# Designing a minibinder for a Halococcus DSBA oxidoreductase

The target, DSBA oxidoreductase from Halococcus: MTEYVDYSCPHCRDYALNTFPQIRREFVASGAVRYVHHDFPIPVNDWSRPAANAAREVQRLGGDQAMFAYTVALFRRQDDFSHGLFKDLAAELNANIDGEKVRQAAKTGAYCKLLNAEAKQASDRGVSATPTVYVNEEKLEAPSANSLIDAIEKAQ

The starting minibinder: GLSPEEKERLREAEAAFEAIEKEVEALYAAKDYDAMLDILDEAIEKYPIVRLKFLLLKATLLFKGGLVIDTLKPGETIEQRERRRRR

All structures and binding effects described here come from computation, and none has been measured.

## The binder's helices 2 and 3

Q: Binder L52, in helix 3, rests against the target's A73, L89, E92 and L93. What does L52→F do?

A: The design ranks far worse, and no reliable bound structure emerges. A rigid aromatic ring probably needs more room than this spot offers.

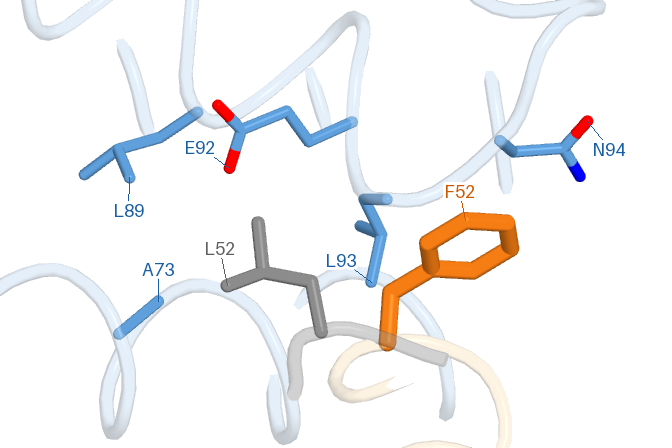
L52→F near target A73, L89, E92 and L93, with the old side chain gray, the new one orange and target residues blue, as in all close-ups. Each close-up shows one of several predicted models, with close polar atoms joined by dashes; the text follows the consensus of the predictions, so the two can differ.

Q: One turn along, binder L55 lies against target V72 and A73. How does L55→R fare?

A: Predicted affinity is far lower, and the binder's placement becomes uncertain. A long, charged side chain likely suits this small nonpolar patch poorly.

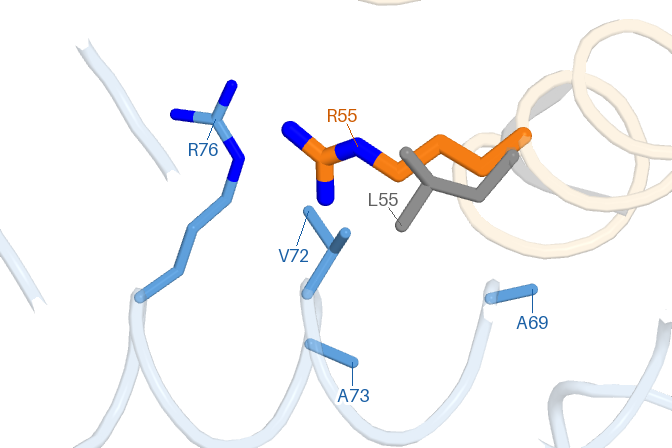
L55→R beside target A69, V72, A73 and R76.

Q: In helix 2, binder L37 touches target R25. What follows from L37→D?

A: The edit is predicted to be harmless but no help, and is not kept. The aspartate forms salt bridges with target R24 and R25, while binder D41 loses its bridge to R24. The gain and loss may cancel.

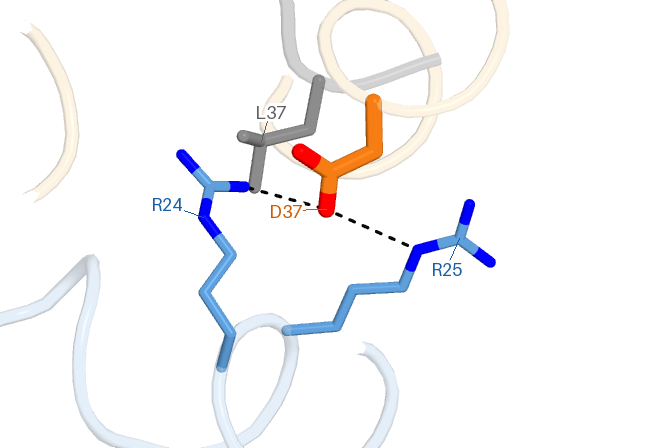
L37→D with target R24 and R25.

Q: What if L52→G removes the binder side chain that meets target A73, L89, E92 and L93?

A: This design ranks better and becomes the current lead. Glycine only grazes target E92 and L93, while binder L56 gains contact with target A66. Given the phenylalanine result, less bulk here may let helix 3 settle more comfortably.

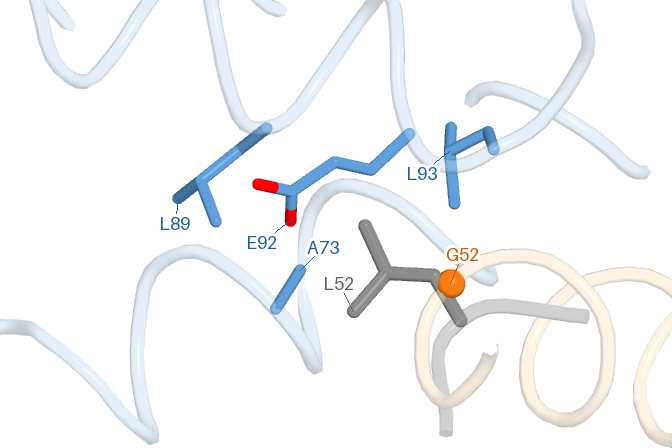
L52→G near target A73, L89, E92 and L93.

Q: The current lead still has L55 on the target's V72 and A73 patch. What about L55→W?

A: It is predicted to be very harmful, leaving no trustworthy model of the complex. Tryptophan and arginine differ in chemistry but are both larger than leucine, so size is the likely shared problem.

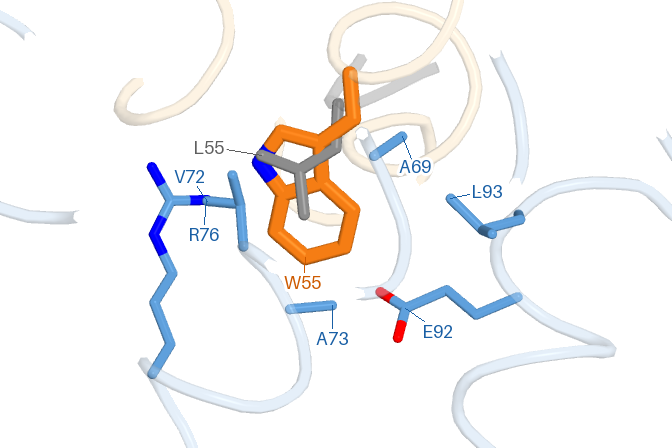
L55→W among target A69, V72, A73, R76, E92 and L93.

Q: Farther along helix 3, binder F63 contacts target D64, Q65 and F68. How does F63→M compare?

A: Predicted affinity is higher, and the edit joins the current lead. Methionine keeps the contacts with target D64 and Q65 but loses target F68. Its flexibility may suit this polar edge, though the contacts alone do not explain the gain.

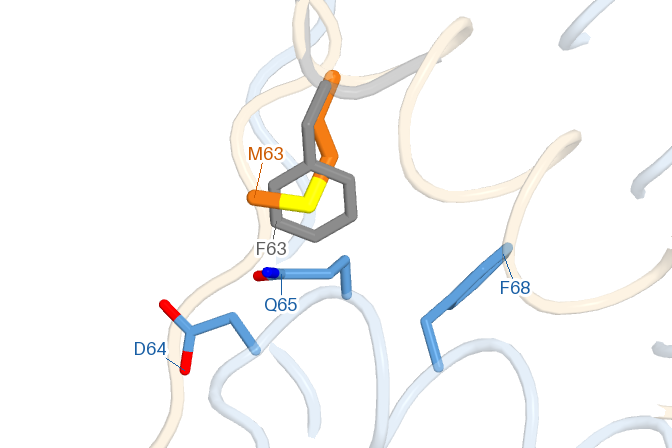
F63→M next to target D64, Q65 and F68.

## The binder's strand and its surroundings

Q: Binder D70 sits in a strand, making backbone hydrogen bonds to target Y35 and H37 and a salt bridge to target R34. What happens with D70→F?

A: The design is predicted to bind better, so F70 is carried forward. The backbone bonds remain, and the ring lies over target R34 and V36. Covering valine and the hydrocarbon part of arginine is plausibly worth more than an exposed salt bridge.

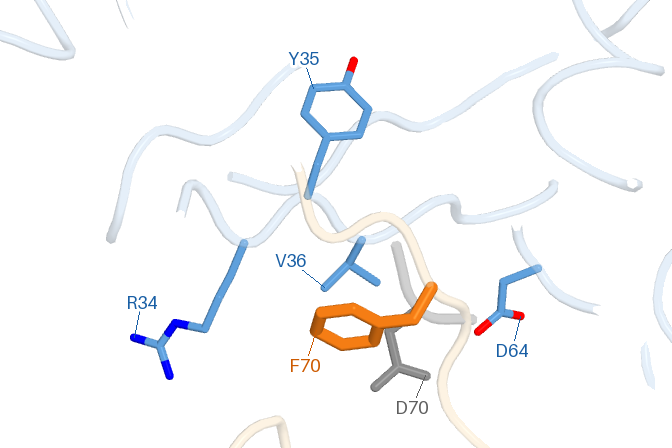
D70→F with target R34, Y35, V36 and D64.

Q: In the current lead, binder I78 in helix 4 touches target V36. What is the effect of I78→F?

A: It ranks worse and is dropped. The new ring meets target R34, while binder F70 and E82 lose their contacts with that arginine. In this arrangement, F78 seems to displace useful interactions.

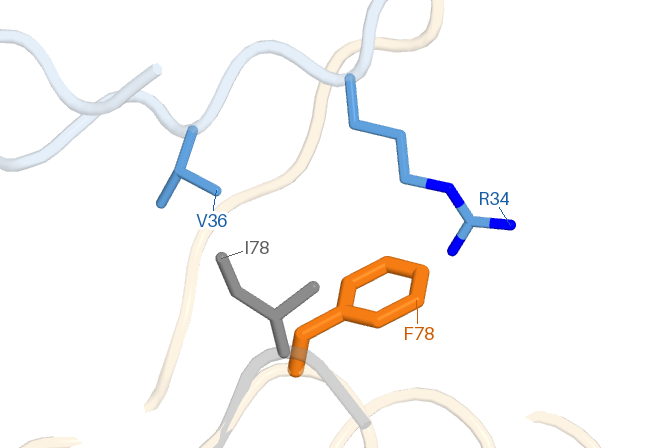
I78→F near target R34 and V36.

Q: Binder K58, in helix 3, lies near the like-charged target R24. Strand residue V68 bonds through its backbone to target V33 and Y35, and R86, in helix 4, has no lasting target contact. How does K58→E + V68→F + R86→N fare?

A: The combination is predicted to be helpful and becomes the current lead. Binder E58 forms a salt bridge with target R24. Binder F68 keeps the backbone bonds and adds contact with target A32, while N86 stays clear of the target. Turning repulsion into attraction and covering more surface are both plausible gains, but this step cannot separate them.

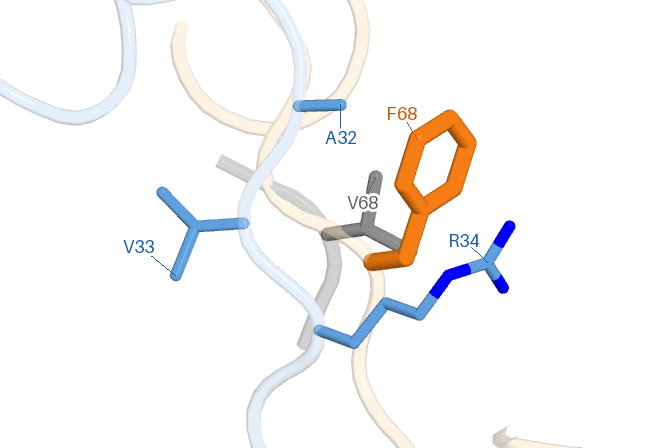
V68→F beside target A32, V33 and R34.

Q: In the loop after the strand, binder L72 touches target L114 and E118, and its backbone bonds to target R56. Binder I78 now touches target Q121. What comes of L72→R + I78→F?

A: Predicted affinity is lower, and the current lead stands. Binder R72 keeps the backbone bond, forms a salt bridge with target E118 and hydrogen-bonds to Q121, but leaves L114. Binder F78 finds no stable contact. The polar gains may not repay the lost nonpolar contact, though either edit could be responsible.

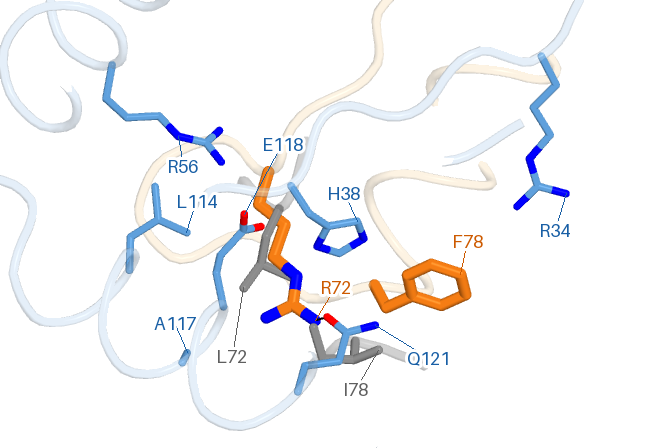
L72→R + I78→F among target R34, H38, R56, L114, A117, E118 and Q121.

Q: Binder R85, in helix 4, lies along target R34 and V36, with a backbone hydrogen bond to R34. What does R85→I do?

A: The design ranks worse, so R85 stays. Isoleucine retains the hydrogen bond and the V36 contact but no longer lies against target R34. Arginine's reach may matter more here than the nearby like charge.

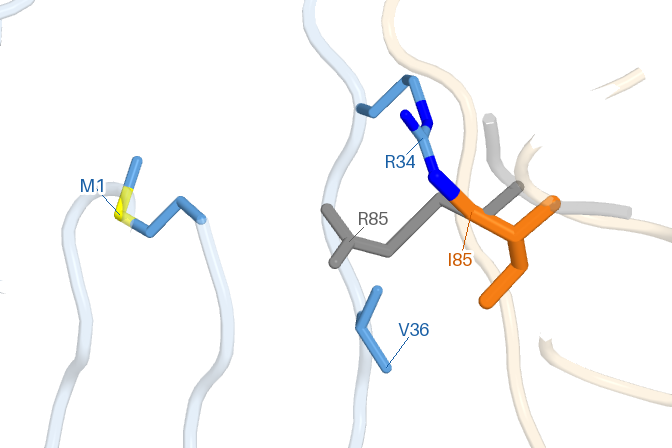
R85→I near target M1, R34 and V36.

Q: Binder F70 covers target R34 and V36 while its backbone pairs with Y35 and H37. How does the reversal F70→D compare?

A: It is predicted to bind worse and is set aside. Aspartate keeps the pairing, touches both R34 and V36, and restores the salt bridge. Swaps in both directions thus favor the ring, probably for its broader nonpolar surface.

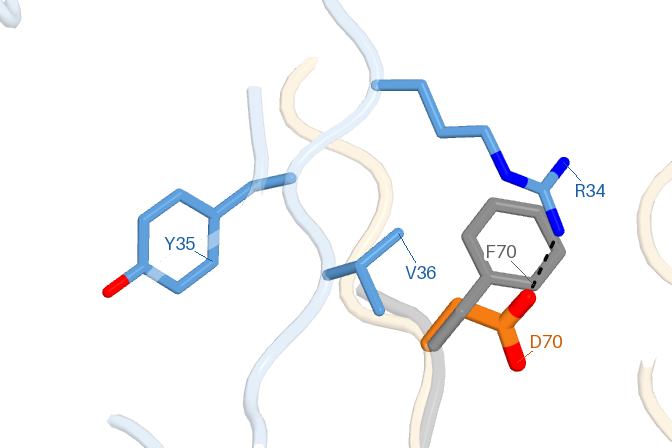
F70→D with target R34, Y35 and V36.

## The binder's loops and helix 4

Q: Just past the strand, binder T71 nestles against target H37, R56 and M67 and hydrogen-bonds to R56 and Q59. What follows from T71→I?

A: The edit is predicted to be harmful and is not kept. Isoleucine touches target H37, Q59, D64 and M67 and has a backbone bond to Q59, but the bond to R56 disappears. Binder G66 also loses its backbone bond to target V33. Threonine's small size and hydroxyl likely help hold the strand in place.

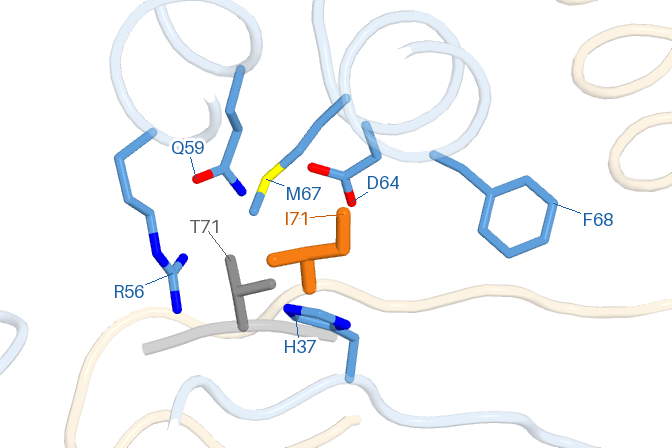
T71→I among target H37, R56, Q59, D64, M67 and F68.

Q: Binder L72 still meets target L114 and E118, with its backbone bonded to R56. What does L72→R do alone?

A: Predicted affinity is lower, and leucine stays. Arginine keeps only the backbone bond, with no salt bridge to E118 this time, and binder G66, F68 and F70 each lose a target contact. Both R72 designs give up target L114, which suggests that this nonpolar contact matters.

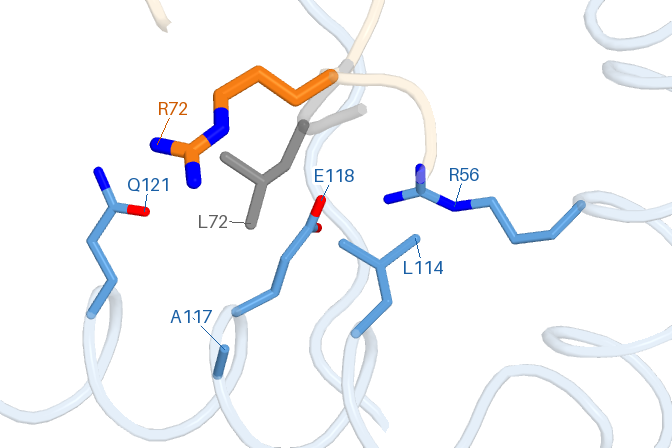
L72→R near target R56, L114, A117, E118 and Q121.

Q: Binder loop residue K73 just brushes target L114, and binder I78 touches target Q121. How does K73→R + I78→F fare?

A: The pair ranks better and enters the current lead. Binder R73 remains at the fringe of target L114, but F78 now settles against target H38, A117, E118 and Q121. That broad contact is a plausible source of the gain. However, F78 sat differently in the two earlier designs that ranked worse, so its value seems to depend on context, and R73 may contribute.

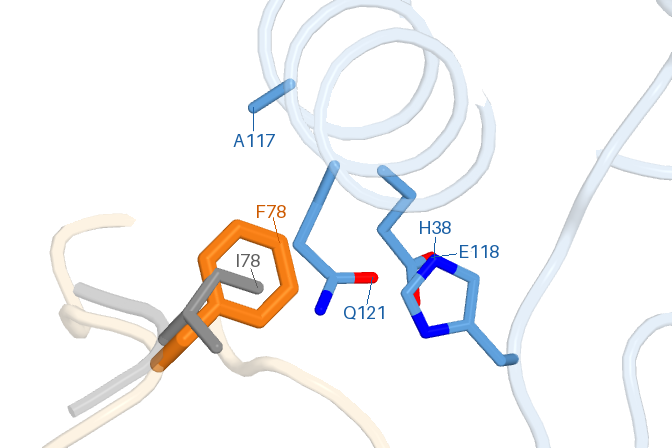
I78→F with target H38, A117, E118 and Q121.

Q: In the loop before the strand, binder G66 makes a backbone hydrogen bond to target V33. What is the effect of G66→V?

A: Predicted affinity is about the same, and glycine is retained. Valine preserves the bond and adds contact with target V28, while binder L37 and R85 lose contact with target R24 and R34, respectively. There appears to be room for a side chain, but little net benefit.

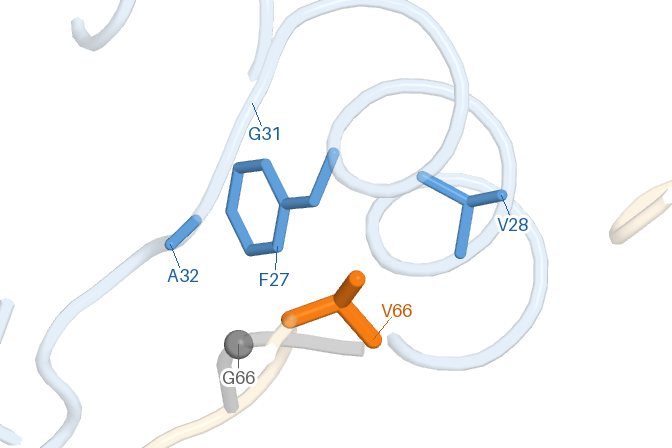
G66→V beside target F27, V28, G31 and A32.

Q: Binder F78 rests against target H38, A117, E118 and Q121. What happens with F78→L?

A: The design is predicted to bind worse, so F78 remains. Leucine only skims target Q121. With R73 held constant, this supports the idea that the ring's reach matters in the current lead.

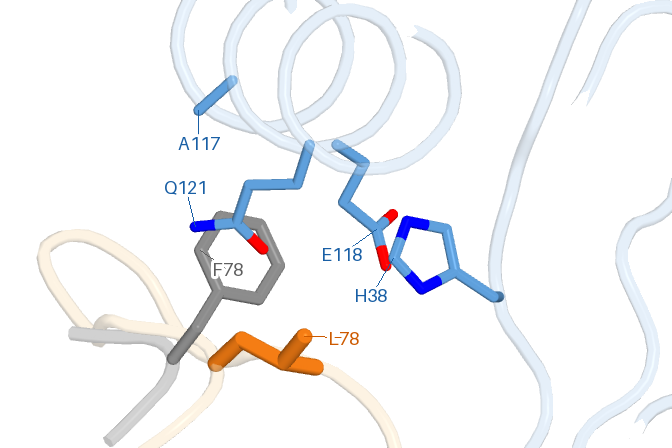
F78→L near target H38, A117, E118 and Q121.

## The whole interface

The best design carries L52→G + K58→E + F63→M + V68→F + D70→F + K73→R + I78→F + R86→N. It ranks far better than the start, and its interface is predicted with confidence.

Its sequence: GLSPEEKERLREAEAAFEAIEKEVEALYAAKDYDAMLDILDEAIEKYPIVRGKFLLLEATLLMKGGLFIFTLRPGETFEQRERRRNR

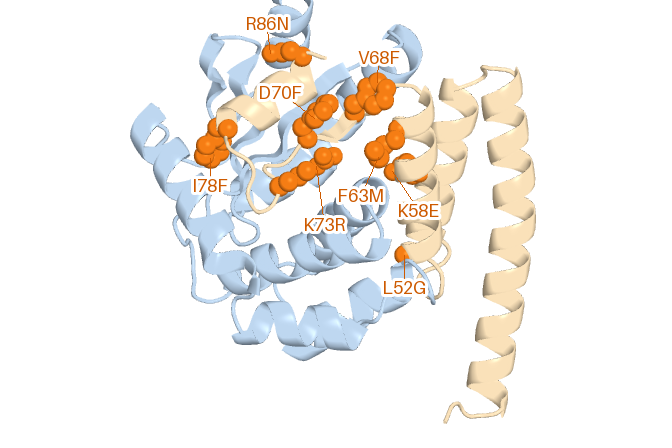
The final complex, with the target pale blue, the binder pale orange and side chains that differ from the start shown as orange spheres.

The predictions favor a binder whose strand pairs with the backbone of target V33, Y35 and H37. Position 70 does better with an aromatic ring over target R34 and V36 than with an acid, and position 85 prefers arginine to isoleucine. After the strand, the models favor a small hydrogen-bonding threonine at 71 and leucine rather than arginine at 72. Phenylalanine at 78 is favored when it can reach target H38, A117, E118 and Q121, as it does alongside binder R73.

On the target's helical face, the predictions favor modest bulk: glycine at binder position 52, leucine at 55 and methionine at 63. Binder acids D34, D38, D41, E45 and E58 complement target R24, R25 and R76, although E58 was tested only in combination and another acid at 37 brings no predicted gain. The clearest things to avoid are larger side chains at 52 and 55, which cause the steepest predicted losses.